Q: The target is amidophosphoribosyltransferase from Burkholderiales.

Target sequence: MAMAPGDRCCGRCRRQRPAYDATVTAADYALPVDRLVLQLKFGARLAHARLFGELLAAAWQASSQPSLPQLLCPVPLGPRRLAERGFNQALEIARPLGRALGVPVRARLAQRQQDTPPQSSLDWGQRAANVARAFTLDSEAALYGRHVGLVDDVMSSGATLQALALACKQAGAARVSNLVFARTPPETHQY

Starting minibinder: MDVTDKLLEKLARALLELYPDEIPRGKSAEVEVGLNAKGYTPVITVTKDAEGRLSARIERRPR

In silico complex, binder last:
Amino acid sequence: MAMAPGDRCCGRCRRQRPAYDATVTAADYALPVDRLVLQLKFGARLAHARLFGELLAAAWQASSQPSLPQLLCPVPLGPRRLAERGFNQALEIARPLGRALGVPVRARLAQRQQDTPPQSSLDWGQRAANVARAFTLDSEAALYGRHVGLVDDVMSSGATLQALALACKQAGAARVSNLVFARTPPETHQY
Amino acid sequence: MDVTDKLLEKLARALLELYPDEIPRGKSAEVEVGLNAKGYTPVITVTKDAEGRLSARIERRPR
């Protein structure tokens, strides 16, 4: 007797679901918004960070999310890019966002690790662990049962937010929401 | 004017500070803003006229 279609679930796709539970954005990352984001990143136009944070707070309040994050975590910039840029734009957005929502910002909750090149692929399990270790969380983060809001300026593939959300979930967070000013429009084909 | 309207005006002003290489003369670019809680979608349209002058318009489009 053939099995019912539902019994042949792929099974292995449980790790394909995003670790983050929701994403709220204020705009698509396209002309002319992309130029505003570039002016923040490279022109040091920090006044834009306040505008972005306030717009994102309004977008969150307009959304139908079931709960407010209890803390905001800016996506950390790697040490090389921080040295080149002189500031973390995600933190600069998170501050006015947190003030508008009444949510504390945990500026140093997460740090981005600089991975050393892996040894030869003798241990296939370490590839999955390397993704999980892209970020280090503060040992006193106290995330168990919490709703964490991850803040960034732009989301494209979502790989960075996925890695950070996974780290938060592994530390016991109950819910992770992305609060990102702009994201690449989703209509684009698979190409 | 409520807080949302003031934010949309600030966004429109920031968009007008863009220097013009990205919008050709006689063309427009639209920004849909994710503030659609009241049955409308705010849209900011930035237009560059034939003389190279930039302007912005804020519209509320019904959903």
């Amino acid at each position: 007797m053939a099995m019912a279609p539902g019994d042949r679930c792929c099974g292995r796709c449980r790790r394909q679901r995003p670790a983050y539970d929701a994403t709220v954005t204020a705009a698509d990352y396209a002309l002319p918004v992309d130029r505003l984001v570039l002016q923040l990143k490279f022109g040091a136009r920090l006044a834009h960070a306040r505008l972005f944070g306030e717009l994102l707070a309004a977008a969150w309040q307009a959304s139908s999310q079931p709960s407010l994050p209890q803390l905001l975590c800016p996506v950390p910039l790697g040490p090389r890019r921080l040295a080149e840029r002189g500031f973390n734009q995600a933190l600069e957005i998170a501050r006015p966002l947190g003030r508008a929502l009444g949510v504390p910002v945990r500026a140093r909750l997460a740090q981005r690790q600089q991975d050393t090149p892996p040894q030869s692929s003798l241990d296939w399990g370490q590839r999955a662990a390397n993704v999980a270790r892209a970020f280090t969380l503060d040992s006193e983060a106290a995330l168990y049962g919490r709703h964490v809001g991850l803040v960034d300026d732009v989301m494209s593939s979502g790989a960075t937010l996925q890695a950070l959300a996974l780290a938060c979930k592994q530390a016991g967070a109950a819910r992770v929401s992305n609060l990102v000013f702009a994201r690449t429009p989703p209509e684009t084909h698979q190409y | 004017m409520d807080v949302t309207d003031k934010l949309l005006e600030k966004l429109a002003r920031a968009l007008l500070e863009l220097y013009p290489d990205e919008i050709p003369r006689g063309k427009s670019a639209e920004v849909e803003v994710g503030l659609n809680a009241k049955g409308y979608t705010p849209v900011i349209t930035v237009t560059k006229d034939a003389e190279g002058r930039l302007s912005a318009r804020i519209e509320r489009r019904p959903r």

A: All structures and outcomes here are computed, with effects judged at the predicted binding interface rather than measured.

Q: What does p.Leu7Ala/p.Glu32Trp/p.Val33Tyr do to the starting binder?

A: The modelled interface deteriorates. In the first helix, Ala7 keeps the target's Leu55 but loses Glu54, while Trp32, on a strand, only grazes the surface. In the adjoining loop, Tyr33 hydrogen-bonds to the target backbone, but neighboring Leu35 loses the target's Ala58 and Ala59. No single substitution can be blamed.

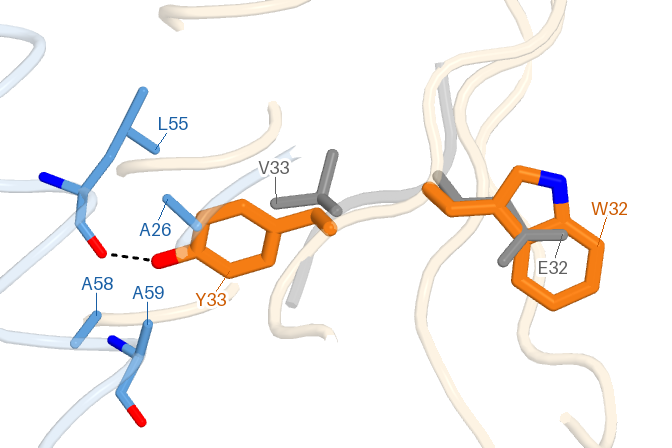
Substitutions p.Val33Tyr and p.Glu32Trp near target Ala26, Leu55 and Ala59, with old side chains gray, new ones orange and target residues blue. The close-ups each come from a single predicted structure, whose polar contacts are dashed; the text goes by what most predictions agree on, which may be fewer bonds.

Q: And p.Leu7Ile alone?

A: Predicted binding is weaker. Isoleucine touches the same target residues, Glu54 and Leu55, and the binder's Lys10 even gains a salt bridge, so the contacts don't explain the decline.

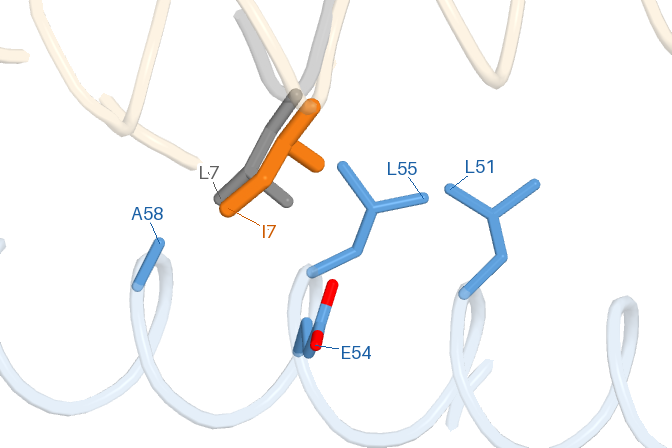
Substitution p.Leu7Ile beside target Glu54 and Leu55.

Q: What about p.Glu17Asp, in the same helix?

A: The modelled interface improves, and this variant becomes the parent. Glutamate forms a salt bridge with the target's Arg45, whereas the shorter aspartate has no lasting contact. That bridge appears dispensable, though the reason for the gain is unclear.

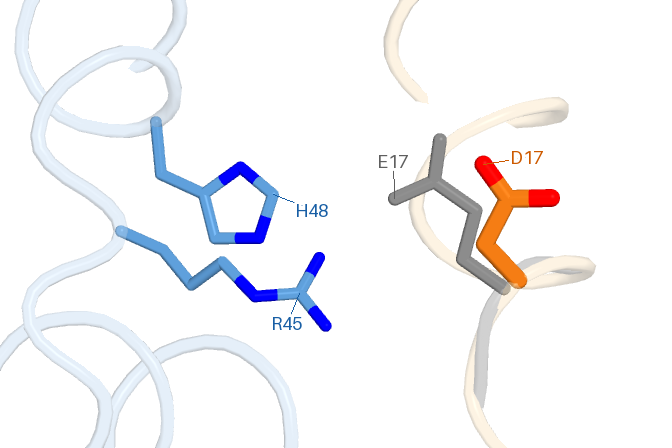
Substitution p.Glu17Asp near target Arg45 and His48.

Q: How does p.Leu7Tyr/p.Leu15Ala/p.Glu30Tyr compare with that parent?

A: Predicted binding is much weaker. Tyr7 retains leucine's partners and Tyr30, on the strand, finds none. Ala15 gives up the target's Pro32 and Leu36, the binder shifts, and its Leu11 and Leu18 also lose contacts. Poorer hydrophobic packing along the helix is a plausible cause.

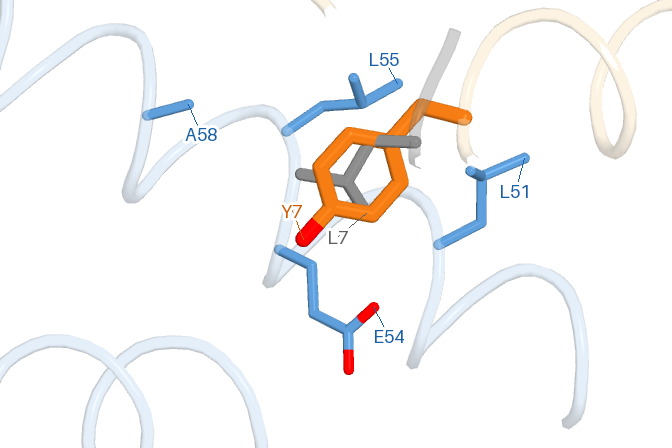
Substitution p.Leu7Tyr beside target Glu54 and Leu55.

Q: What happens with p.Leu18Phe/p.Glu22Ser/p.Asn36Lys?

A: The modelled interface deteriorates sharply, and the binder repositions. On the helix, Leu18 lies against the target's Arg35, Leu36 and Gln39, but phenylalanine keeps only Arg35. In the following loop, Ser22 loses glutamate's contact with target Leu31 and its salt bridge to Arg35. A new bridge from Lys36 to target Asp28 apparently cannot compensate.

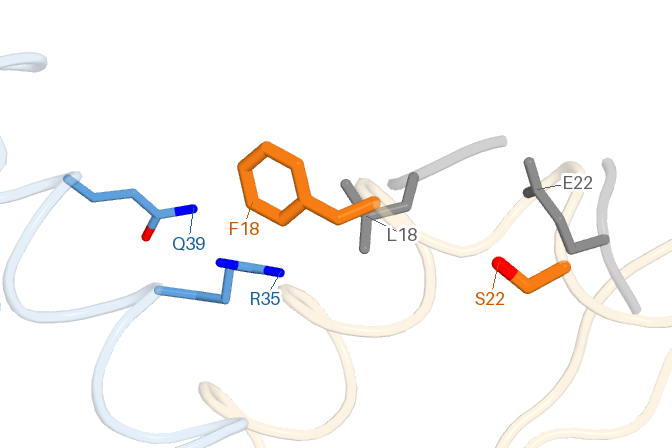
Substitutions p.Leu18Phe and p.Glu22Ser near target Arg35 and Gln39, with the old binder overlaid on the new pose.

Q: And p.Leu15Ala/p.Leu18Pro?

A: This pair is predicted to weaken binding greatly. Ala15 reaches only the target's Pro32, and Pro18 loses all of leucine's contacts, so neither covers target Leu36. Proline also lacks the backbone NH that helical hydrogen bonding needs, which may add to the cost.

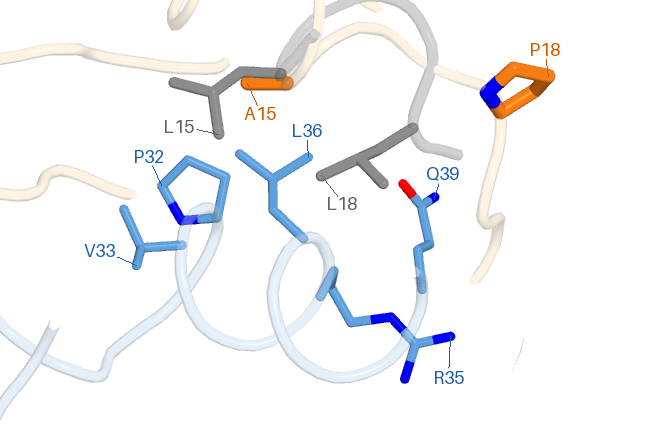
Substitutions p.Leu18Pro and p.Leu15Ala near target Pro32, Arg35 and Leu36.

Q: What does p.Lys10Arg/p.Gly34Pro do?

A: Predicted binding is stronger, making this the new parent. Arg10 keeps lysine's contact with the target's Leu51 and adds a salt bridge to Glu54, despite the like-charged Arg50 nearby. In the loop, Gly34's backbone hydrogen bond to target Ala26 gives way to one between Pro34 and Asp28, and the ring nestles against target Ala30 and Val33.

The binder shifts, losing a few contacts but settling Met1 onto the target's Ala26, Ala58 and Ala59. Proline may usefully stiffen the loop, though either substitution could drive the gain.

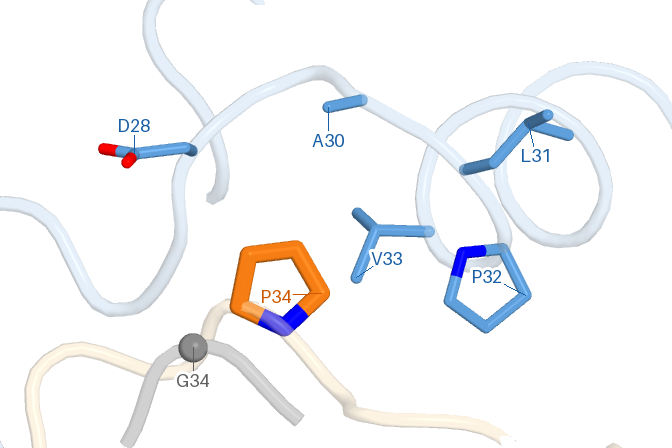
Substitution p.Gly34Pro near target Asp28, Ala30 and Val33, with the old binder overlaid on the new pose.

Q: Further along that loop, what about p.Ala37Leu?

A: The modelled interface deteriorates. Neither side chain holds a target contact in this pose, but Pro34 loses the target's Ala30, hinting at an indirect effect on the loop.

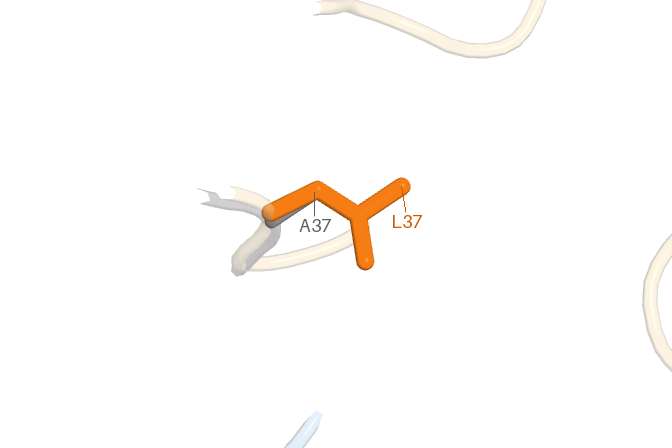
Substitution p.Ala37Leu, with no target residue close enough to draw.

Q: How does p.Thr4Ile/p.Ala14Met fare?

A: It is predicted to weaken binding. On the helix, Met14 rests against the target's Ala47, His48 and Leu51, where alanine makes only glancing contact. However, Ile4, near the N-terminus, merely brushes target Ala58, and Met1 loses its hold on the alanine patch. That loss may outweigh the new packing.

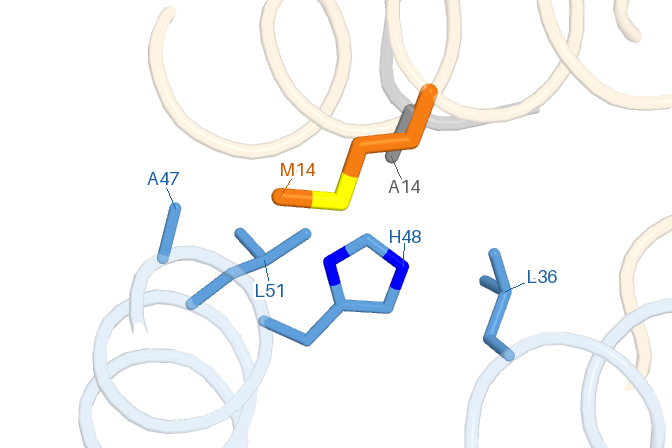
Substitution p.Ala14Met beside target Ala47, His48 and Leu51.

Q: What about p.Leu7Phe/p.Leu15Gln?

A: Predicted binding is far weaker. Phe7 loses the target's Leu51, Gln15 loses Leu36, and the binder's Leu35 comes away from Leu55. A rigid ring and a polar amide may both suit this leucine-rich surface poorly, but their effects are not separated.

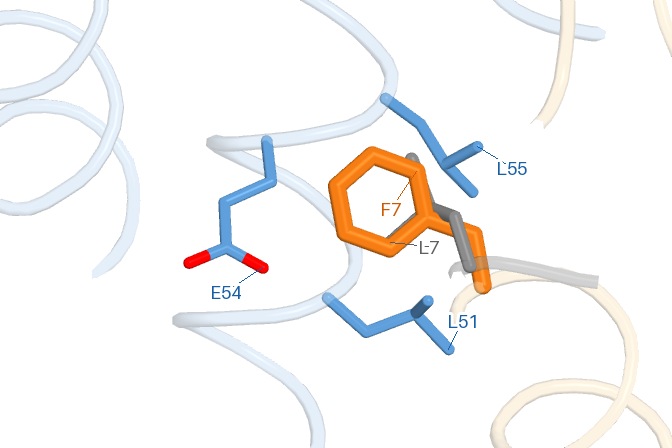
Substitution p.Leu7Phe near target Leu51, Glu54 and Leu55.

Q: And p.Val31Ala, on the strand?

A: The modelled interface is about as good as the parent's, which stays. Alanine gives up valine's contact with the target's Pro32, suggesting that it contributes little.

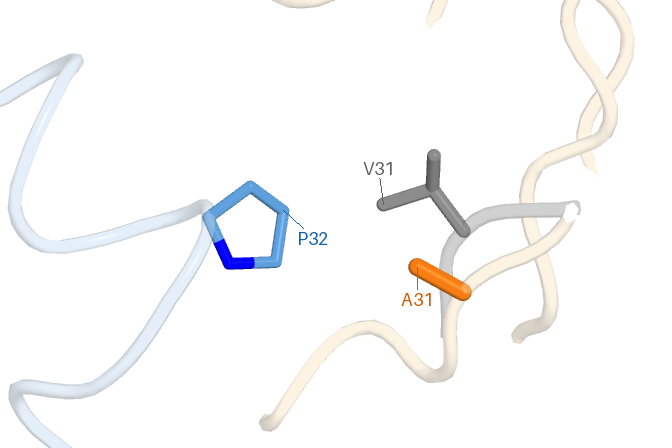
Substitution p.Val31Ala near target Pro32.

Q: What does p.Leu18Met do?

A: Predicted binding is essentially unchanged, so leucine stays. Methionine loses the target's Gln39 but keeps Arg35 and Leu36. A flexible hydrophobic chain seems an adequate stand-in here.

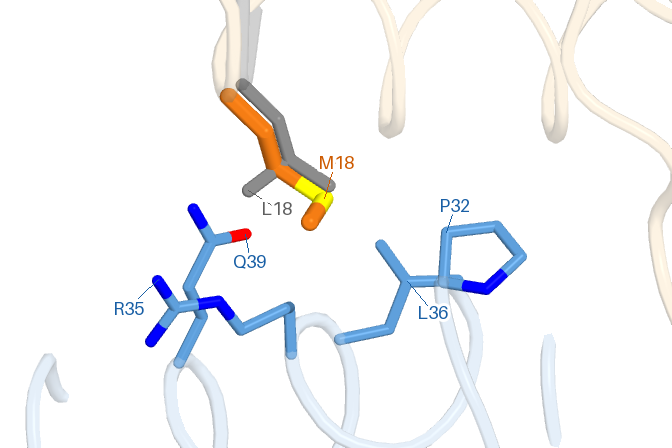
Substitution p.Leu18Met beside target Arg35, Leu36 and Gln39.

Q: How about p.Leu11Phe/p.Tyr19Trp?

A: The modelled interface deteriorates. On the helix, Phe11 adds the target's Leu36 and Leu55 to leucine's contact with Leu51. Just past the helix, Trp19 loses tyrosine's faint contacts with target Pro32 and Arg35. Touching more residues does not guarantee a better fit.

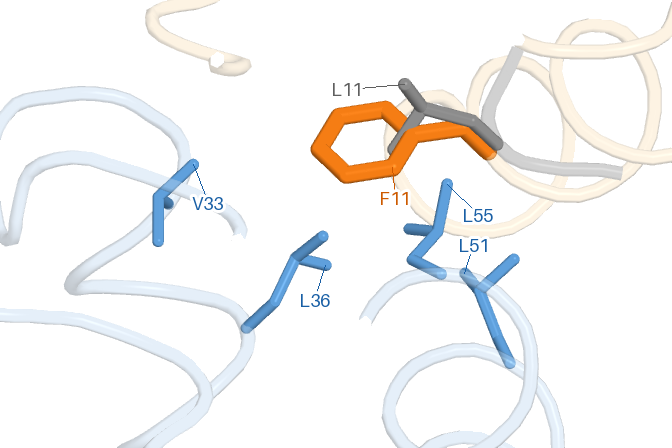
Substitution p.Leu11Phe among target Leu36, Leu51 and Leu55.

Q: And p.Tyr19Leu/p.Leu35Phe?

A: This variant is predicted to weaken binding substantially. Leu19 makes no stable contact, while Phe35, in the loop, keeps the target's Leu55 and adds Ala27. The ring may be too bulky, but the contacts alone don't explain such a large decline.

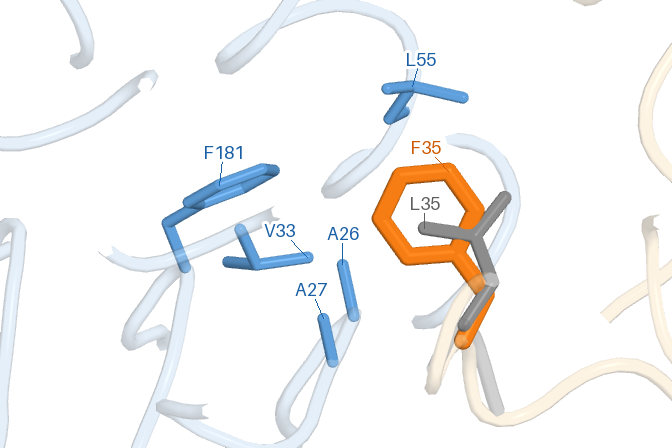
Substitution p.Leu35Phe near target Ala27 and Leu55.

Q: What does p.Tyr19Trp do by itself?

A: Predicted binding hardly changes, and the parent is retained. Tryptophan again makes no lasting target contact. This points to p.Leu11Phe as the likely liability in the earlier pair, perhaps through crowding.

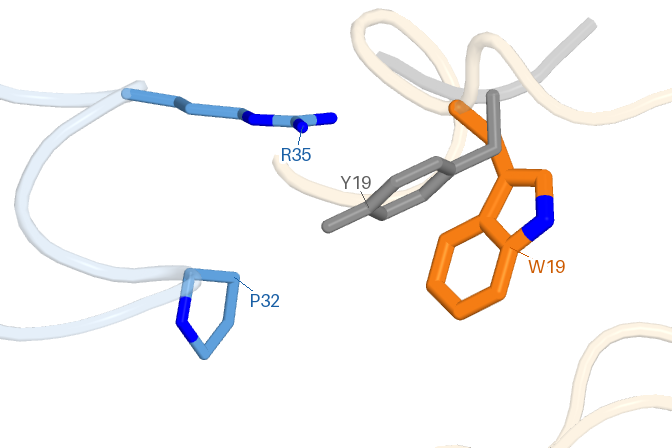
Substitution p.Tyr19Trp near target Pro32 and Arg35.

Q: What happens with p.Arg10Glu/p.Glu32Lys/p.Leu35Phe?

A: The modelled interface deteriorates markedly. Glu10 trades the salt bridge with target Glu54 for one with Arg50, and Lys32 sits clear of the target. The binder shifts, with Phe35 taking over the target's Ala26, Ala58 and Ala59 as Met1 loses them. Both variants containing Phe35 fare badly, although neither isolates it.

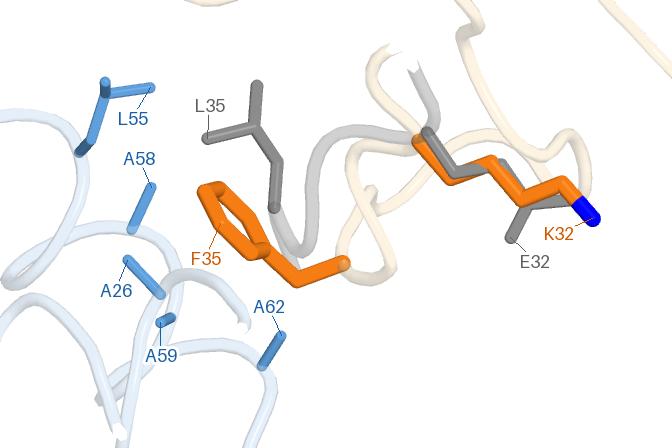
Substitutions p.Leu35Phe and p.Glu32Lys near target Ala26, Leu55, Ala58 and Ala59, with the old binder overlaid on the new pose.

Q: And p.Ala14Met/p.Leu15Ile/p.Asn36Tyr?

A: Predicted binding is stronger, and all three are carried forward. Met14 again reaches the target's Ala47, His48 and Leu51, this time with Met1 still in place. Ile15 keeps target Pro32 but loses Leu36.

In the loop, Tyr36 lies along the target from Thr25 to Asp28. It preserves asparagine's backbone hydrogen bond to Ala26 and exchanges those to Thr25 for one to Asp28. Broader packing at positions 14 and 36 plausibly helps, but the credit cannot be divided.

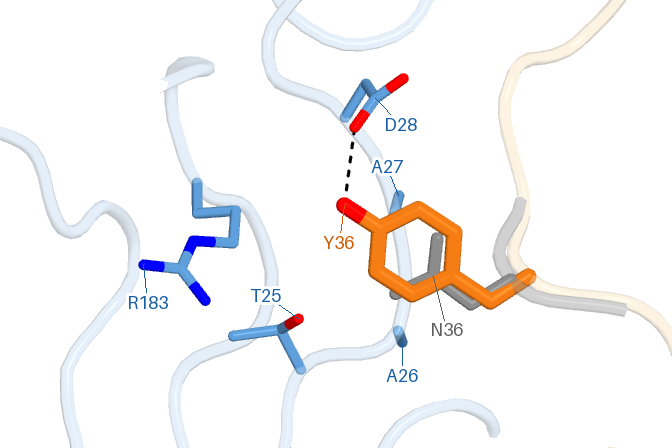
Substitution p.Asn36Tyr along target Thr25, Ala26, Ala27 and Asp28.

Q: Which design is best overall?

A: That last variant, which combines p.Lys10Arg/p.Ala14Met/p.Leu15Ile/p.Glu17Asp/p.Gly34Pro/p.Asn36Tyr. Its interface is confidently modelled, and predicted binding is far stronger than at the start.

Final sequence: MDVTDKLLERLARMILDLYPDEIPRGKSAEVEVPLYAKGYTPVITVTKDAEGRLSARIERRPR

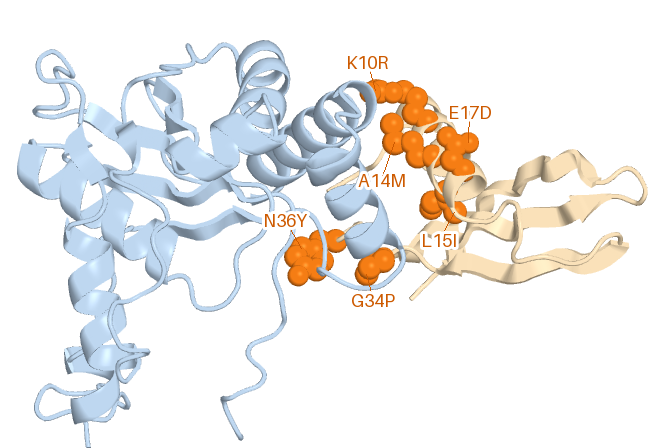
The final complex, with the target pale blue, the binder pale orange and side chains that differ from the start as orange spheres.

Q: What does this target want from a binder?

A: The predictions favor a helix presenting non-aromatic hydrophobic side chains. Binder Leu7, Leu11 and Met14 gather around the target's Leu51, with Leu7 also reaching Leu55. Ile15 meets target Pro32, and leucine or methionine at 18 covers Arg35 and Leu36. At the edges, binder Arg10 and Glu22 pair with target Glu54 and Arg35, and aspartate is preferred to glutamate at 17.

They also favor a loop with Pro34 and Tyr36 hydrogen-bonded to the target's Ala26 to Asp28 stretch and Leu35 against Leu55, while the binder's Met1 covers the alanine patch. Positions 19 and 31 tolerate tryptophan and alanine, respectively.

The predictions argue against isoleucine at 7, leucine at 37 and probably phenylalanine at 11. With less certainty, since these come only in combinations, they also disfavor aromatic rings at 7, 18 and 35, alanine or glutamine at 15, proline at 18, and changes that dislodge Met1.